# Fitting a minibinder to the arginine repressor

The target is the arginine repressor from Actinomycetes, or possibly one domain of it. The site is largely helical, with some strand and loop residues, and mixes charged, polar and nonpolar side chains.

Target sequence: MTPTPMPQTPNARREAIRDILASEQIGSQKELRERLADKGIEVTQATLSRDLVDMRATKVRTAEGSRVYSVPDIDGALTHEGEGGRLRLQKWCQALLVTSILVDHQLVLRTTVGGANLLGSAIDAVRLEEIAGTIAGDDTILVICRSAADARATQKYLMELAEPGQMPDLD

Starting minibinder, 82 residues: SLYDEFKRALESLGLSDDEIVEILDDLLWELFAIEKELEERLAAGEGPPETRRALREVLRVIRIAERLFRRFERRARRRRAQ

Predicted structure:
Amino acid sequence: MTPTPMPQTPNARREAIRDILASEQIGSQKELRERLADKGIEVTQATLSRDLVDMRATKVRTAEGSRVYSVPDIDGALTHEGEGGRLRLQKWCQALLVTSILVDHQLVLRTTVGGANLLGSAIDAVRLEEIAGTIAGDDTILVICRSAADARATQKYLMELAEPGQMPDLD
Amino acid sequence: SLYDEFKRALESLGLSDDEIVEILDDLLWELFAIEKELEERLAAGEGPPETRRALREVLRVIRIAERLFRRFERRARRRRAQ
């Protein structure tokens, strides 16, 4: 059986880049091209470099000191940001989170008026394994967790971040 | 030529062909970012005549770097296959 060709739109290619950079430490464009090729996506140097420019990629330093490619997600949070994403989530929980209600494997979060998109984006940027997804309205976020236990853990975590006096030292 | 000068400079670094390719990848990435910034300024009407000249020079350097990238990438590939 011959392999089926995979159609490659610019959006599909860019999502593959985002997925690779979110899950792996990639320090060179050659390595990134190789990972894309493993997924059946062939790119020239020019195409990949222009994608990285358009995606606002940067190189960031890991905890081990190496420099790896990172791209911001939809809300501007960078992949491999480490503690920066958690600190932003803590900030926005303290500023915006009003209440949380458990419903089976879901959380209903209430925010200040107009705060749901910002808080929801901060939650998404941390990429908690317990969360399958979020939906944000104007002052309400529905958080869909993978289980009721995951929803309880997620509620505990977010409410603890919202408490005053739990701030870690700043960078 | 500028191509020959740049090629000689790269060859003088004592680096492997793969390392040279990596340098050219980083350089081209930076040049493409500059190109995009200059193009955006011109599209917004914020570009004096110097901006158009700078864009032409960046494009010239991009073409040279792309030729060098292809040369060293092919050479690196041949050496890995041996």

The binder meets the site mainly through its second helix, from Glu22 to Lys36, while its third helix places Phe69 against target Gln45. All structures and binding outcomes here are computed, and none is measured. Each variant is made from the current lead and compared with it, beginning with the starting design.

## The central aromatic residues

What happens with glycine in place of binder Trp29 and isoleucine in place of Phe32?

The modelled interface deteriorates sharply, and the binder has no reliable placement. Trp29 normally lies against target Leu52, Ala57, Thr58, Lys59 and Tyr69, and Phe32 against target Ala46, Ser49 and Arg50. Removing both aromatics probably strips away much of the packing, and glycine may also loosen the helix.

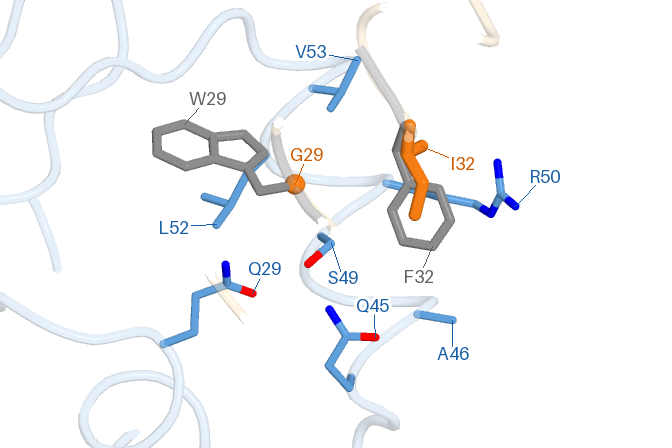
Glycine in place of Trp29 and isoleucine in place of Phe32, overlaid on the earlier pose, with old side chains gray, new ones orange and target residues, including Ser49, Arg50 and Leu52, blue. These views use one predicted model apiece and draw its polar contacts as dashes; the text follows the consensus of the predictions, so the two can differ.

How does the binder fare with tryptophan in place of Phe69?

It is a better predicted binder and becomes the current lead. Either ring rests on target Gln45, and the larger indole may cover it more fully. The contacts do not clearly explain the gain, since hydrogen bonds from binder Asp25 to target Gln45 and from binder Asp26 to target Tyr69 disappear.

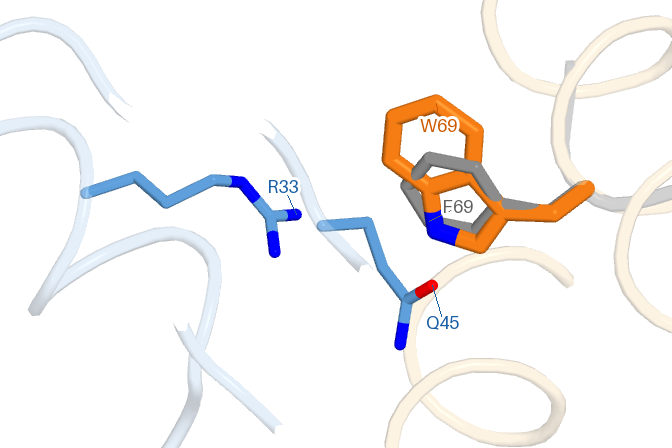
Tryptophan in place of Phe69, beside target Arg33 and Gln45.

## Along the binder's second helix

What follows from isoleucine in place of binder Leu28 and valine in place of Glu35?

The predicted effect is strongly negative. Ile28 still meets target Gln45, and binder Asp26 regains its hydrogen bond to target Tyr69, but valine cannot replace the salt bridge from Glu35 to target Arg50. That lost charge pair is the likelier cause, though neither substitution is tested alone.

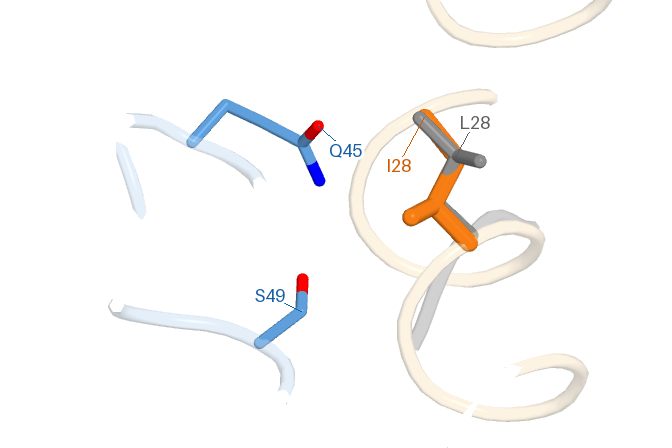
Isoleucine in place of Leu28, with target Gln45 and Ser49.

Suppose the binder has glutamate in place of Asp25 and isoleucine in place of Ala33: what then?

By the model, it is far less likely to bind, and its position becomes uncertain. In the current lead, Asp25 nestles against target Gln29 and pairs with target Arg33, while Ala33 touches target Val53. Both replacements are larger, so either might crowd a close fit.

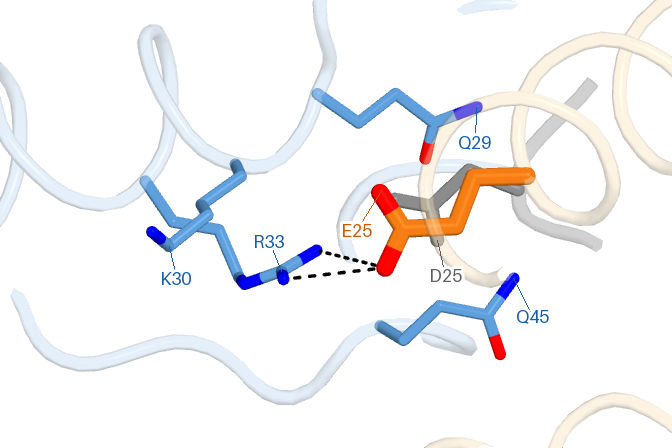
Glutamate in place of Asp25, among target Gln29, Lys30, Arg33 and Gln45.

What is the effect of glutamate in place of binder Asp26 and histidine in place of Phe32?

The modelled interface improves, and both substitutions pass into the current lead. Glu26 keeps the salt bridge to target Lys59 and, perhaps through its longer reach, hydrogen-bonds to target Tyr69. His32 gives up packing against target Ala46 and Ser49, but stays against Arg50 and hydrogen-bonds to Ser49 and Arg50. Binder Trp29 also gains a backbone hydrogen bond to target Ser49. A closer polar match plausibly explains the joint gain.

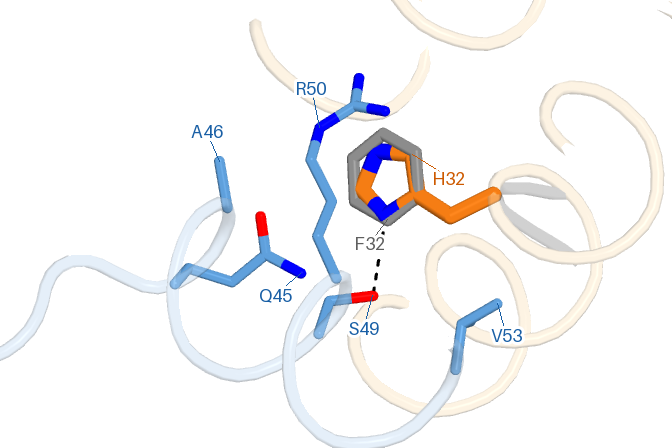
Histidine in place of Phe32, near target Ala46, Ser49 and Arg50.

How does a variant with lysine in place of binder Glu22 and histidine in place of Leu28 compare?

It is a much poorer predicted binder, with no dependable pose. In the current lead, Glu22 leans on target Ser28 and Leu28 on target Gln45. Lysine may be repelled near target Lys30, or histidine may fit less well than an aliphatic side chain.

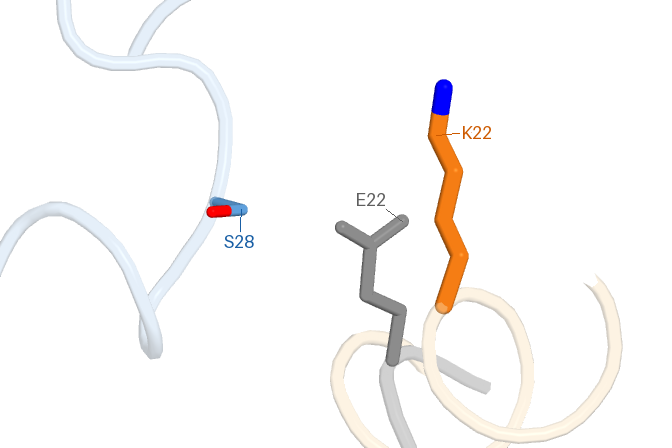
Lysine in place of Glu22, overlaid on the earlier pose beside target Ser28.

What does leucine in place of binder Ala33 do?

The predicted effect is negative. Leucine still touches target Val53, but binder Glu22 loses contact with target Ser28. The extra bulk may nudge the helix enough to disturb packing several turns away.

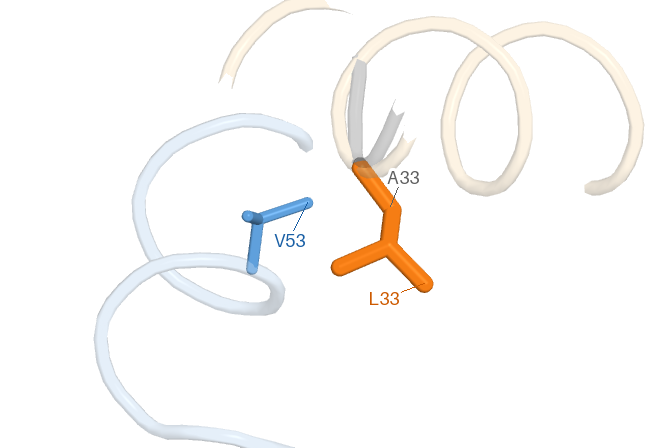
Leucine in place of Ala33, next to target Val53.

What about serine in place of binder Asp25?

This variant is expected to be a much weaker binder. Serine preserves the packing and backbone hydrogen bond with target Gln29 but loses the salt bridge to target Arg33. As nothing else is substituted, the result suggests that negative charge matters here.

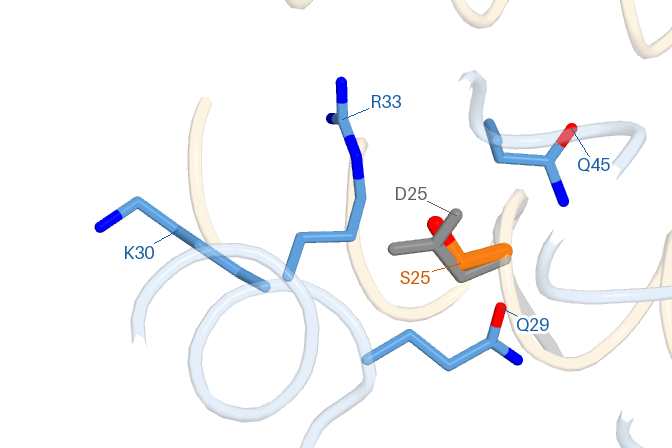
Serine in place of Asp25, with target Gln29, Lys30, Arg33 and Gln45.

How does the interface respond to aspartate in place of binder Trp29?

The modelled interface deteriorates badly, leaving no trustworthy arrangement of the chains. A short, charged side chain presumably cannot cover the surface that the indole spans around target Leu52 and Tyr69, and burying its charge would be costly.

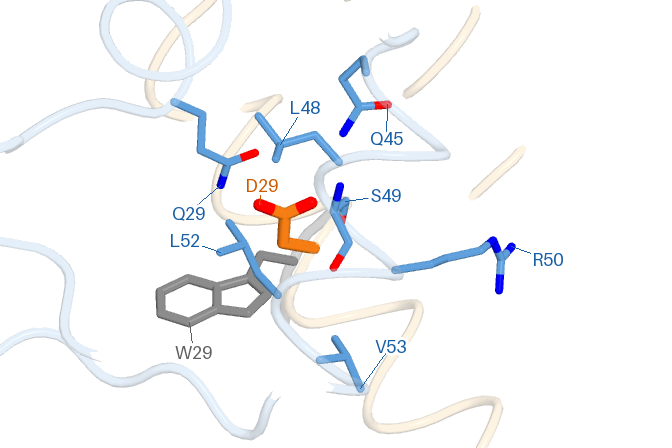
Aspartate in place of Trp29, overlaid on the earlier pose near target Ser49, Leu52 and Val53.

## The flanks of the site

What comes of tryptophan in place of binder Glu26 and threonine in place of Trp69?

Binding is far less likely by the model, which cannot place this variant with confidence. The substitutions remove both the carboxylate that engages target Lys59 and Tyr69 and the ring that covers target Gln45. Either loss, or the new bulk at binder position 26, could be responsible.

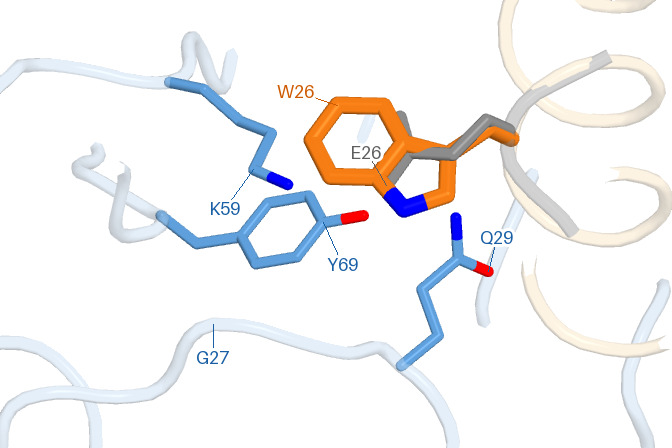
Tryptophan in place of Glu26, overlaid on the earlier pose with target Gly27, Gln29, Lys59 and Tyr69.

Where do proline in place of binder Glu22 and glutamate in place of Asp25 leave the design?

It is a far poorer predicted binder. Glu25 retains the contacts with target Gln29 and Arg33 and adds a hydrogen bond to the backbone of target Lys30. However, the binder shifts: Pro22 leaves target Ser28, Leu28 leaves target Gln45, and Trp29 loses its backbone hydrogen bond to target Ser49. Proline may distort the helix, or the longer acid may displace it.

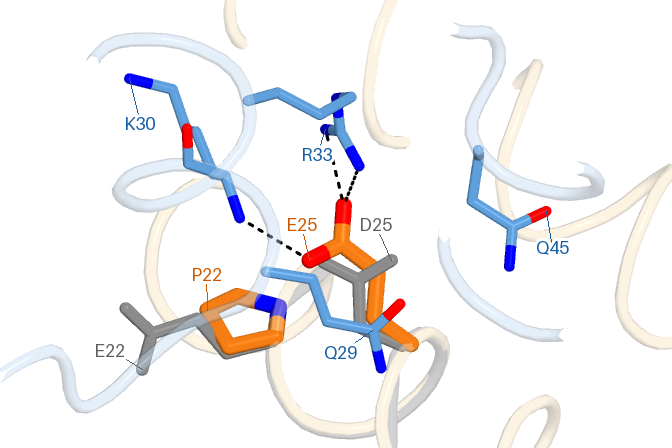
Proline in place of Glu22 and glutamate in place of Asp25, with the old binder overlaid on the new pose near target Gln29, Lys30 and Arg33.

What changes with tyrosine in place of binder Lys36 and glutamine in place of Glu66?

The modelled interface deteriorates. Tyr36 still lies against target Val53, but the salt bridge to target Asp54 is gone and the binder moves. On its third helix, residue 66 only grazes target Ala46 before and after, so losing the lysine seems the likelier explanation.

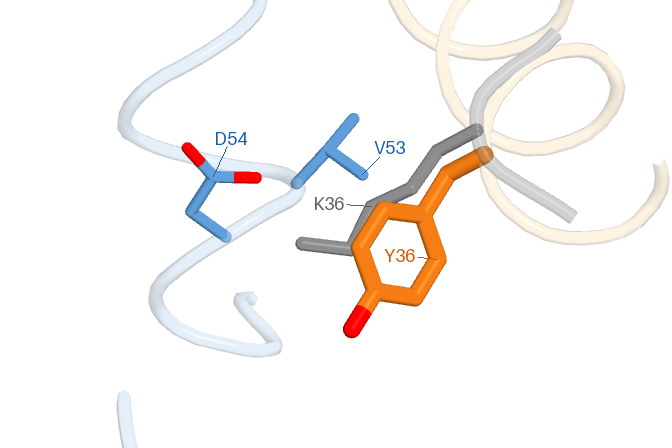
Tyrosine in place of Lys36, beside target Val53 and Asp54.

How do serine in place of binder Glu26 and alanine in place of Leu28 affect the prediction?

A weaker binder is expected. Ser26 loses the links to target Lys59 and Tyr69 and only brushes target Gln29. Ala28 trades packing against target Gln45 for a backbone hydrogen bond to target Ser49. Elsewhere in the binder, Glu22 leaves target Ser28, while His32 reaches target Ala46 and Trp69 reaches target Arg33. The new contacts apparently do not make up for the losses.

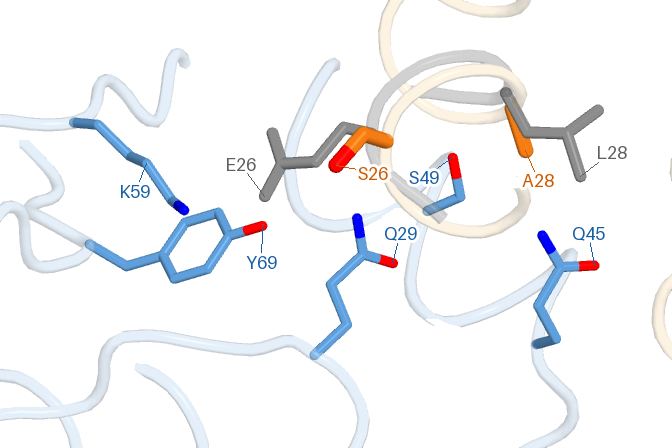
Serine in place of Glu26 and alanine in place of Leu28, with target Gln45, Ser49, Lys59 and Tyr69.

What results from aspartate in place of binder Glu22 and isoleucine in place of Leu28?

The predicted effect is positive, making this variant the current lead. Asp22 only skims target Ser28 and Lys30, where glutamate rested on Ser28, and Ile28 meets target Gln45 as leucine did. These contacts leave the gain unexplained. Still, the tolerance of Ile28 here suggests that its earlier pairing with valine suffered from losing Glu35.

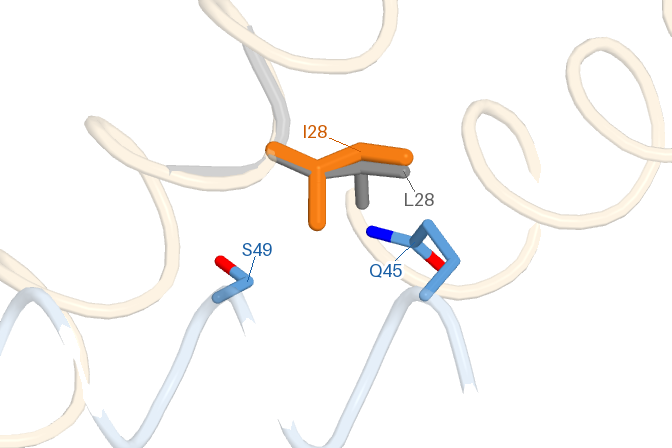
Isoleucine in place of Leu28, near target Gln45 and Ser49.

What difference does glycine in place of binder Ala33 make?

The modelled interface scores as essentially unchanged, and the current lead keeps alanine. Glycine has only a glancing contact with target Val53, so alanine's methyl group appears to contribute little. Given the leucine result, small size probably matters more here than packing.

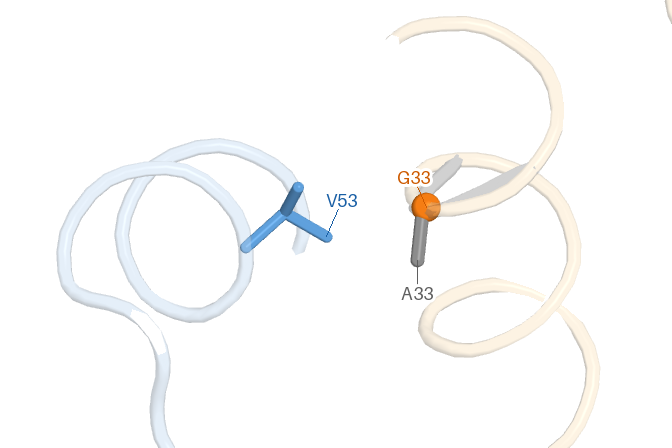
Glycine in place of Ala33, with the old binder overlaid on the new pose beside target Val53.

## The whole interface

The best design has aspartate in place of Glu22, glutamate in place of Asp26, isoleucine in place of Leu28, histidine in place of Phe32 and tryptophan in place of Phe69. It is a far better predicted binder than the start, with a confidently modelled interface.

Final sequence: SLYDEFKRALESLGLSDDEIVDILDELIWELHAIEKELEERLAAGEGPPETRRALREVLRVIRIAERLWRRFERRARRRRAQ

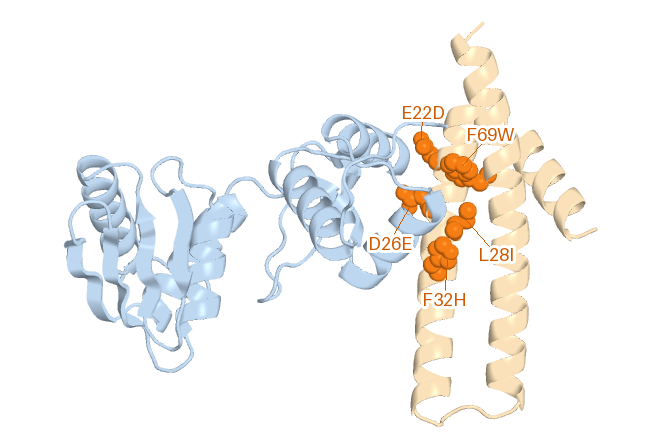
The final complex, with the target pale blue, the binder pale orange and side chains that differ from the start as orange spheres.

The predictions favor a helix with a large aromatic, Trp29, spread over the patch around target Leu52 and Tyr69. Complementary charges surround it: binder Asp25 for target Arg33, Glu26 for target Lys59, Glu35 for target Arg50 and Lys36 for target Asp54. Among these charges, only Asp25 is tested alone.

Against target Gln45, the model prefers tryptophan to phenylalanine at binder position 69 and accepts leucine or isoleucine at 28. It also favors the hydrogen-bonding ring of binder His32 beside target Ser49 and Arg50, at least together with Glu26. Binder position 33 is best kept small.

The predictions argue against removing the binder's central tryptophan, breaking its salt bridges or adding bulk opposite target Val53. Lysine or proline at binder position 22 and glutamate at 25 also deserve caution, though that evidence comes only from paired substitutions.